# A nanobody against a Streptomyces anti-sigma factor antagonist

The target was an anti-sigma factor antagonist from Streptomyces: MGSDPKADPTTMHPAQNTDTATPSGPRTVLTLTGALDMDTCPRVTVTTDTLTLDGNTLVLDLSAVTFMDSSGLNMLLTLRNRAEAEQGTLELRGLPGQVLRLLDITGTRDLFILAP

The starting binder was a 119-residue nanobody: QLQLVESGGGLVQPGGSLRLSCEASGFTFSFFFSGWYRQAPGKQRELVAFISSANGKDYADSVKGRFTISRDNAKNTVYLQMNSLRPEDTAIYYCAALTFSRDKHESYWGKGTPVTVSS

The two are predicted to dock like this:
């Protein structure tokens, strides 16, 4: 009915650090759930397209992700490249074993910043 | 028949440049995770550069700033421009196209094109 509960990144966690306006840009946390594949990644991209990454950190929490395929990996790499181009930072956290294995098999693990 | 054919390798002096090409036949690169890997004697194969379907590009730290990946969709070809080559870049360079799904993992690899940077 309302939203797709499986792929809906419903939580924004404003990580308010201090009262300063700059250079302490906010940290935005998006919690992803379910599969990351060609059916679900467009919704993530719609959400991340609304974000300003200049000087900011985007954290993708993957702890509730059940599966990621090559479309999901391409989405993450594209978002990483966008963050770098816009002078922002992409961090991944909570990587499930299947996702870690995919990064290891492809040799892409060292391309990502893994947050605790 | 799905194939990847690399070309452009060879012998080059330190500081020199080479341009590698990888032409795909039987499939379109944009549906795959694709990029360049290399393997030096006695070492494991490592990712050098990749290019996404959205033309996003990334590189291993050891080659960043010296290598550039690109794609020509009309020729279904991915390139690796290698500048400021060093002896440690000596390896067999492989083009790869990989796809992953819940039920299926497919990988296609070229036969490799050797690059030797002589000191």
């Amino acid at each position: 009915m309302g939203s797709d509960p499986k792929a809906d990144p419903t939580t924004m966690h404003p990580a308010q650090n201090t009262d300063t306006a700059t250079p302490s840009g906010p940290r935005t946390v998006l919690t992803l759930t379910g599969a990351l594949d060609m059916d679900t990644c467009p919704r993530v991209t719609v959400t991340t397209d609304t974000l300003t990454l200049d000087g900011n950190t985007l954290v993708l929490d993957l702890s509730a992700v059940t599966f990621m395929d090559s479309s999901g990996l391409n989405m993450l790499l594209t978002l990483r490249n966008r963050a770098e181009a816009e002078q922002g930072t992409l961090e991944l956290r909570g990587l499930p074993g299947q996702v870690l294995r995919l990064l290891d098999i492809t040799g892409t693990r060292d391309l990502f910043i893994l947050a605790p | 028949q799905l194939q990847l054919v690399e070309s452009g390798g060879g012998l080059v002096q330190p500081g020199g440049s080479l341009r590698l090409s990888c032409e795909a036949s039987g499939f379109t690169f944009s549906f795959f995770f694709s990029g360049w890997y290399r393997q030096a004697p006695g070492k494991q194969r490592e990712l050098v550069a990749f290019i996404s379907s959205a033309n996003g590009k990334d590189y291993a730290d050891s080659v960043k700033g010296r290598f550039t990946i690109s794609r020509d969709n009309a020729k279904n070809t991915v390139y690796l421009q290698m500048n400021s080559l060093r002896p440690e870049d000596t390896a067999i360079y492989y083009c790869a196209a990989l796809t992953f799904s819940r039920d299926k993992h497919e990988s296609y690899w070229g036969k490799g094109t050797p690059v030797t940077v002589s000191s």

The site was largely helical. It combined hydrophobic target residues (L73, L77, L102, I105, L111) with polar ones (S70, N74, N81, T106, T108) and charges (R80, E84). Numbering runs sequentially along each chain, following no antibody scheme. All structures and outcomes here were computed, with no binding measurements behind them.

## CDR1 and CDR2

Predicted binding after F33Y+Y59F was worse than that of the starting design, which remained the current lead. Each swap added a hydroxyl to or removed one from an aromatic ring, in CDR1 and CDR2 respectively. Neither design could be placed reliably on the target, so contacts could not explain the difference.

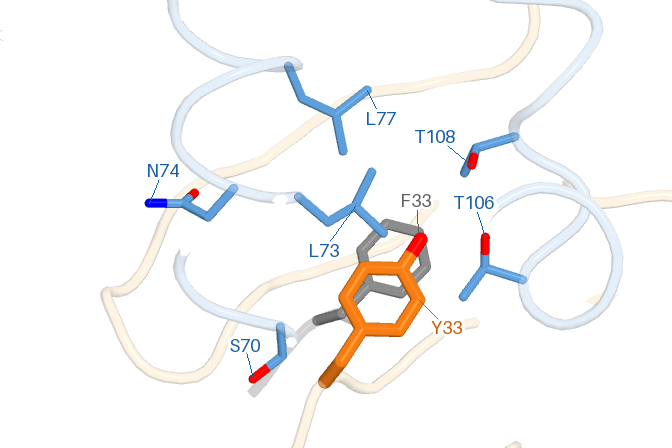
F33Y with target L73, T106 and T108, showing the old side chain in gray, the new in orange and the target in blue. The close-ups each come from a single predicted structure, whose polar contacts are dashed; some don't hold up in repeat predictions, and the text doesn't count them.

With G56I, the modelled interface was likely far better, and this design became the current lead. The binder now had a well-defined placement, with I56 of CDR2 against target N74, L77 and T78. Isoleucine offers nonpolar surface and restricts the backbone more than glycine does; either effect may have helped.

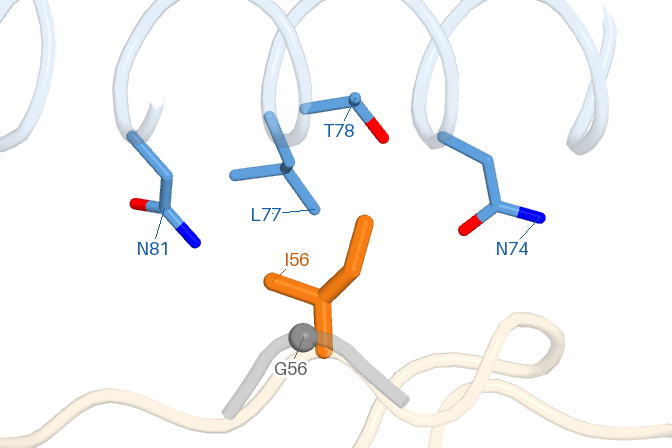
G56I with target N74, L77 and T78.

## CDR2 and CDR3 along the helices

For S53L+I56W+F100S, predicted affinity fell steeply. In the current lead, S53 of CDR2 hydrogen-bonded to target N74, while F100 of CDR3 lay against target L102, I105 and T106 and bonded through its backbone to target S70. The variant had no reliable placement. Losing a hydroxyl, enlarging position 56 or removing the ring could each have contributed.

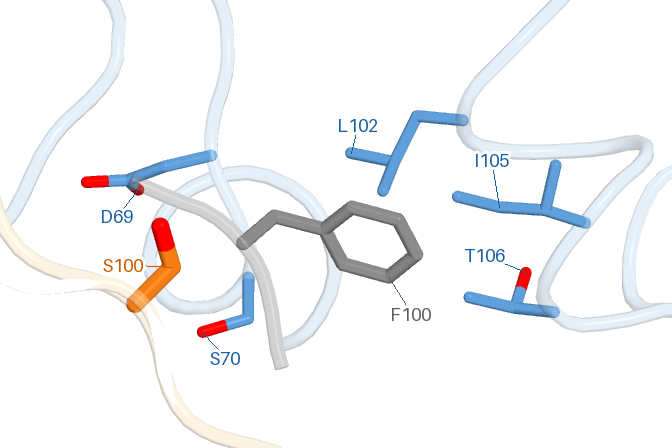
F100S with target S70, L102, I105 and T106.

F50Y+S101W was expected to compromise binding. In CDR2, Y50 met target L77 and L111 as F50 had, perhaps bringing a hydroxyl into unsuitably greasy surroundings. In CDR3, W101 only grazed target D69, whereas serine had grazed both F67 and D69. Binder H105 replaced L98 against target I105, and binder D58 approached the like charge of target E84.

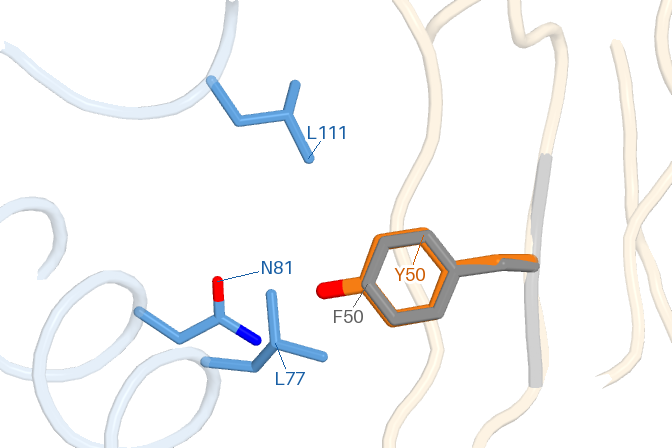
F50Y with target L77 and L111, the old binder overlaid on the new pose.

The affinity prediction for F50M+L98V was a large decline. M50 kept target L77 but lost L111, and the shorter V98 in CDR3 kept target I105 but lost T106. Binder T99 and F100 each lost a hydrogen bond to target S70, and F100 traded packing against target I105 for S70. The original hydrophobic pair may have helped to seat CDR3.

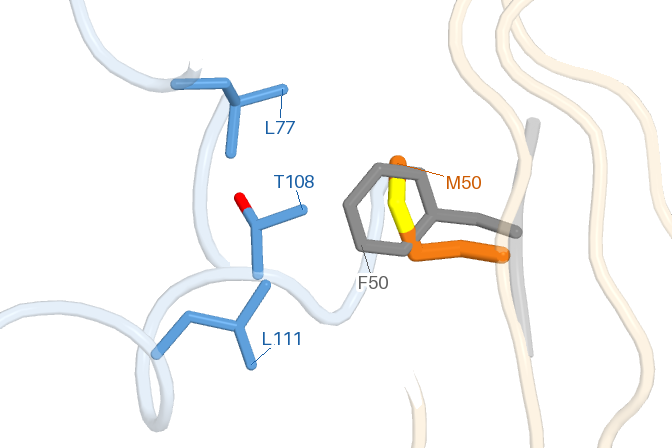
F50M with target L77, T108 and L111.

With S52T, computed binding came out weaker. S52 in CDR2 had hydrogen-bonded to target N74, whereas T52 only brushed N74 and L77, and binder D58 again neared target E84. Threonine retains a hydroxyl, so its extra methyl may have disturbed the geometry in this particular background.

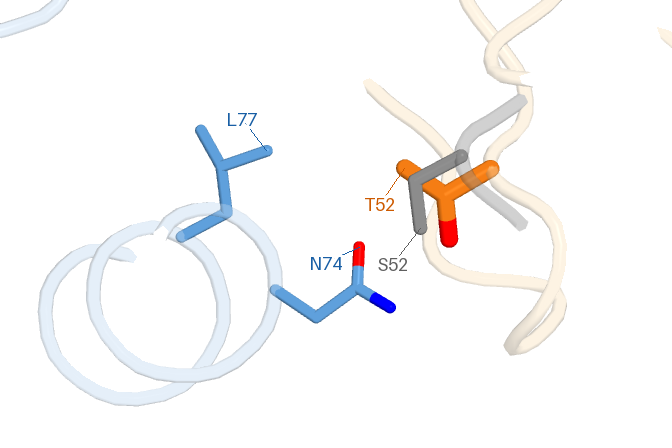
S52T with target N74 and L77, the old binder overlaid on the new pose.

Predicted binding after S52L+T99H+S101W was far worse. L52 rested against target N74 and L77 without serine's hydrogen bond, and binder S53 also lost its bond to N74. In CDR3, H99 gave up the bond to target S70 and W101 stayed peripheral. Binder D58 again approached target E84. The added packing apparently could not offset these polar costs.

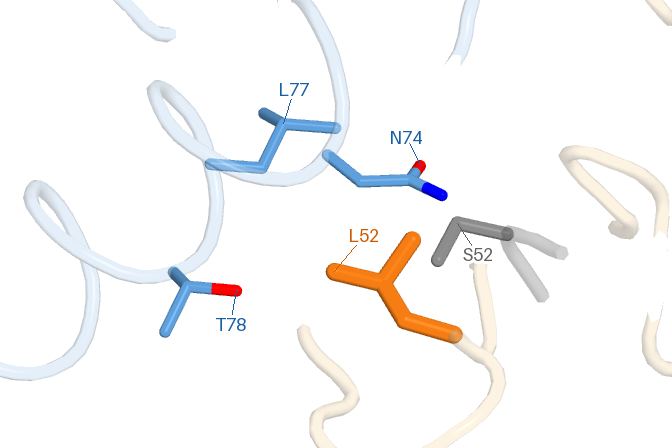
S52L with target N74, L77 and T78.

For S53D+D58Y+T99N, the modelled interface was likely much poorer. D53 kept the hydrogen bond to target N74. Y58 in CDR2 exchanged a salt bridge to target R80 for packing against L77, R80, N81 and L111. N99 lost its bond to target S70, binder F100 lost one there too, and binder F33 left target T108. Loosening of CDR3 was one plausible cause.

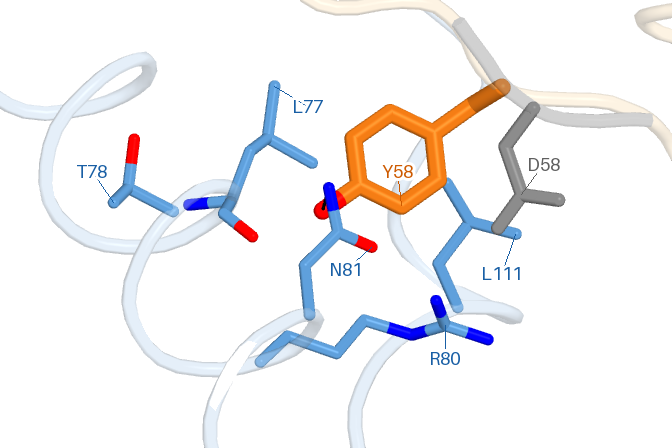
D58Y with target L77, R80, N81 and L111.

## CDR1 and the surface around target L73

For F33H+L98N, predicted affinity dropped sharply. F33 had covered target L73, T106 and T108; H33 kept only L73 of these, while gaining a hydrogen bond to target S70. N98 still reached target I105 and T106, but with an amide replacing hydrocarbon. Binder F50 lost target L111, and binder F100 lost target I105. Burying the two polar groups was probably costly.

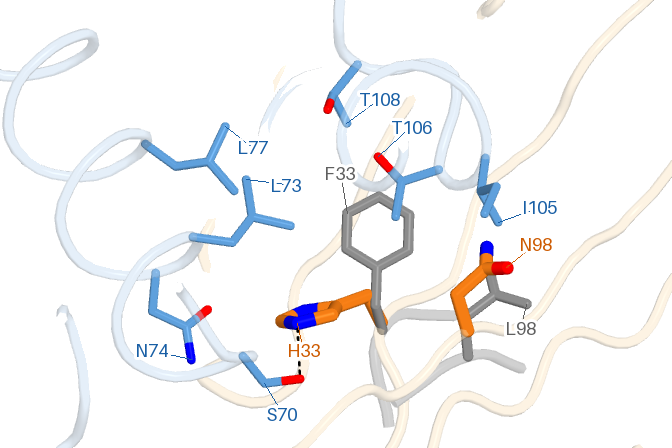
F33H+L98N with target S70, L73, I105 and T106.

F33R+S101F was expected to impair binding severely. The variant could not be positioned with confidence, leaving its contacts unknown. Since S101 had only skimmed the target, the likelier cause was a charge replacing the ring beside target L73, although the swaps were not separated.

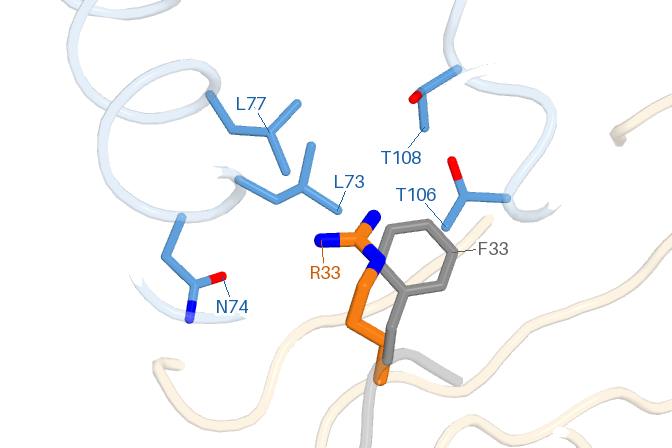
F33R with target L73, T106 and T108, the variant overlaid on the earlier design's pose.

## CDR3 around target S70

The affinity prediction for T99R+S101H was an improvement, and both swaps joined G56I in the current lead. R99 lost threonine's hydrogen bond and merely brushed target S70. H101 grazed target D69, much as serine had. These contacts did not explain the gain.

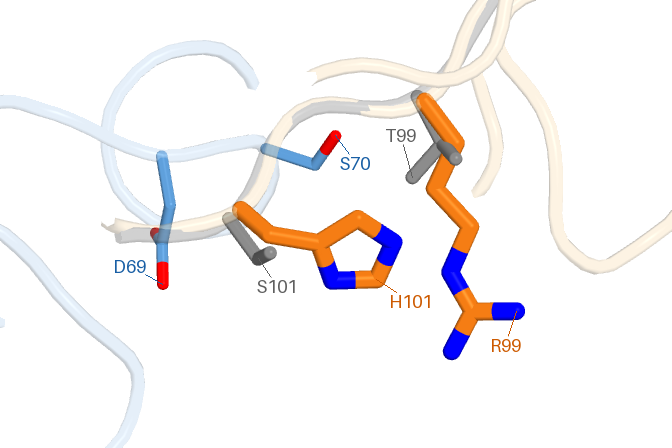
T99R+S101H with target D69 and S70, the old binder overlaid on the new pose.

With I56V+F100Y, computed binding came out far weaker. V56 retained isoleucine's contacts with target L77 and T78. Y100 kept the backbone bonds to target S70 and contact with L102, but lost target D69, I105 and T106. This suggested that the ring's niche had little room for a hydroxyl, though trimming position 56 may also have mattered.

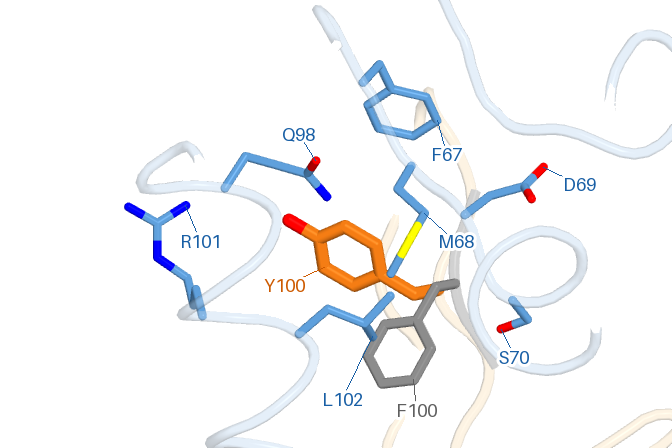
F100Y with target D69, S70 and L102.

## The flanks near target F67 and R80

Predicted binding after S52T+D58P+R102G was much worse. T52 kept the hydrogen bond to target N74, but two salt bridges vanished: binder D58 to target R80, and R102 of CDR3 to target D4. P58 instead met target L77 and L111, while G102 left target F67 and formed a backbone bond with M68. Proline may also have strained CDR2.

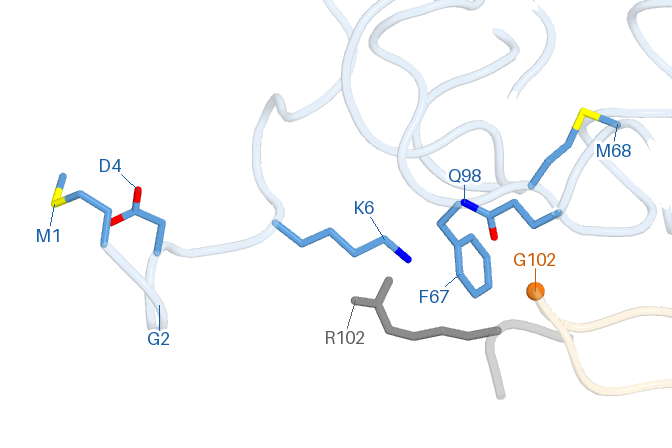
R102G with target D4, F67 and M68.

For L98I+R102G, the modelled interface was likely worse. I98 preserved contact with target I105 and T106, although binder H105 gained contact with I105 as F100 lost it. G102 again traded the salt bridge and packing of arginine for a backbone bond to target M68. That seemed a poor exchange, even with binder H101 now against target F67.

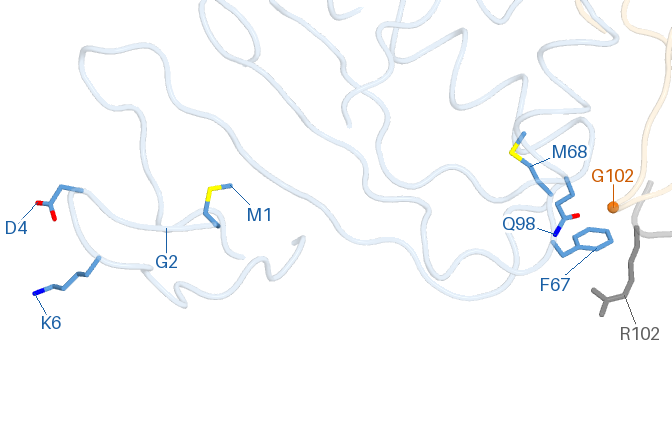
R102G, in the design carrying L98I, with target D4, F67 and M68.

For S53K+D58E, predicted affinity fell far below that of the current lead. E58 preserved the salt bridge to target R80 and added contact with L111. K53 lost the hydrogen bond to target N74, binder A54 also left N74, and binder F33 shifted away from target T106 and T108. Lysine may have been too long for a spot where serine and aspartate had both bonded.

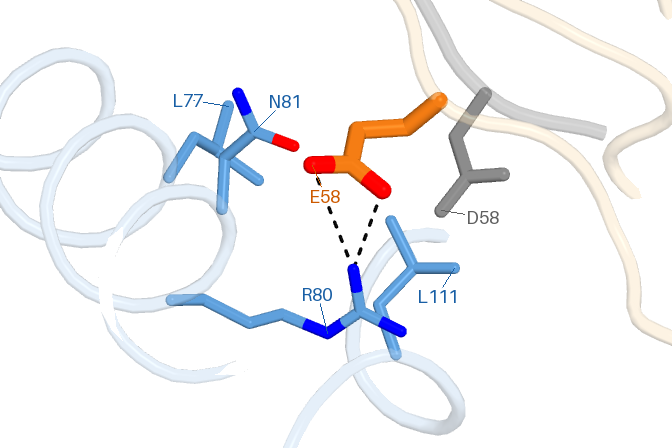
D58E with target R80 and L111.

S52T+D58A+R99T was expected to improve binding, and this design became the current lead. T52 kept the hydrogen bond to target N74 and added packing there. A58 gave up the salt bridge to target R80, and T99, like arginine, only grazed target S70. Framework residue L47 took over target L111 from binder F50, which gained target L73.

Alone, S52T had ranked worse, with binder D58 near target E84. Removing that acid may have let threonine settle without repulsion, but no design isolated this effect.

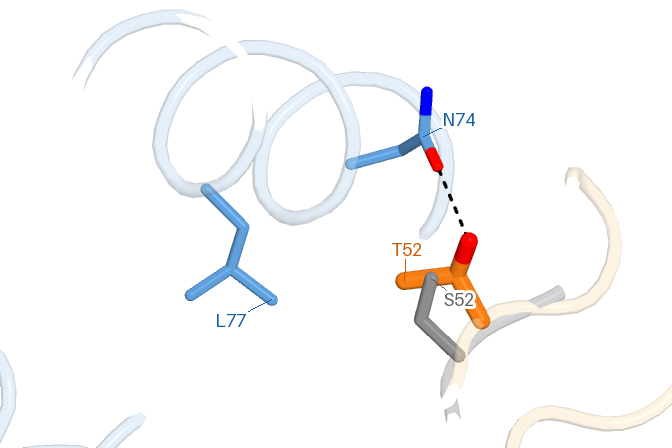
S52T with target N74 and L77.

## The whole interface

This last design was the best overall, with a confident modelled interface and far better predicted binding than the start. It carried S52T+G56I+D58A+S101H, with position 99 back to threonine.

Its sequence was: QLQLVESGGGLVQPGGSLRLSCEASGFTFSFFFSGWYRQAPGKQRELVAFITSANIKAYADSVKGRFTISRDNAKNTVYLQMNSLRPEDTAIYYCAALTFHRDKHESYWGKGTPVTVSS

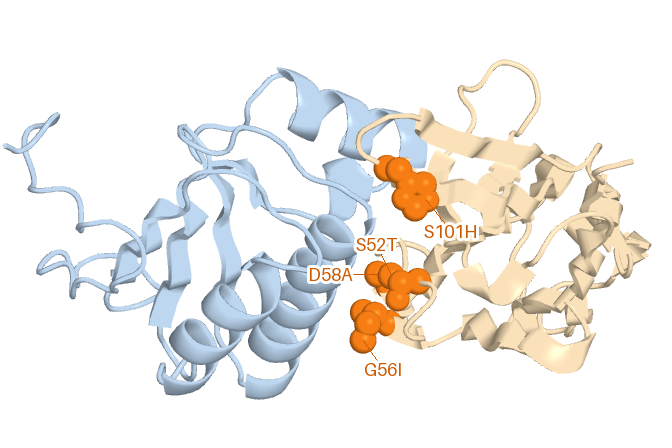
The final complex, with the target pale blue, the binder pale orange and the side chains of S52T+G56I+D58A+S101H as orange spheres.

The predictions favored a hydrophobic binding face supported by a few polar contacts. The clearest evidence was for isoleucine at binder position 56, beside target L77. Combined swaps also supported keeping phenylalanine at 33 and 50, near target L73 and L77, leucine at 98, and phenylalanine at 100, with its ring against target L102, I105 and T106 and its backbone bonded to S70.

Around these, they favored small hydroxyl side chains at 52 and 53, near target N74, and arginine at 102, which ended against target F67 and paired with D37. The salt bridge at 58 was dispensable, and threonine at 52 came out ahead only alongside A58 and T99. They disfavored designs with polar groups at the hydrophobic positions, even an added ring hydroxyl, with bulky side chains at 52 or 53, or with glycine at 102.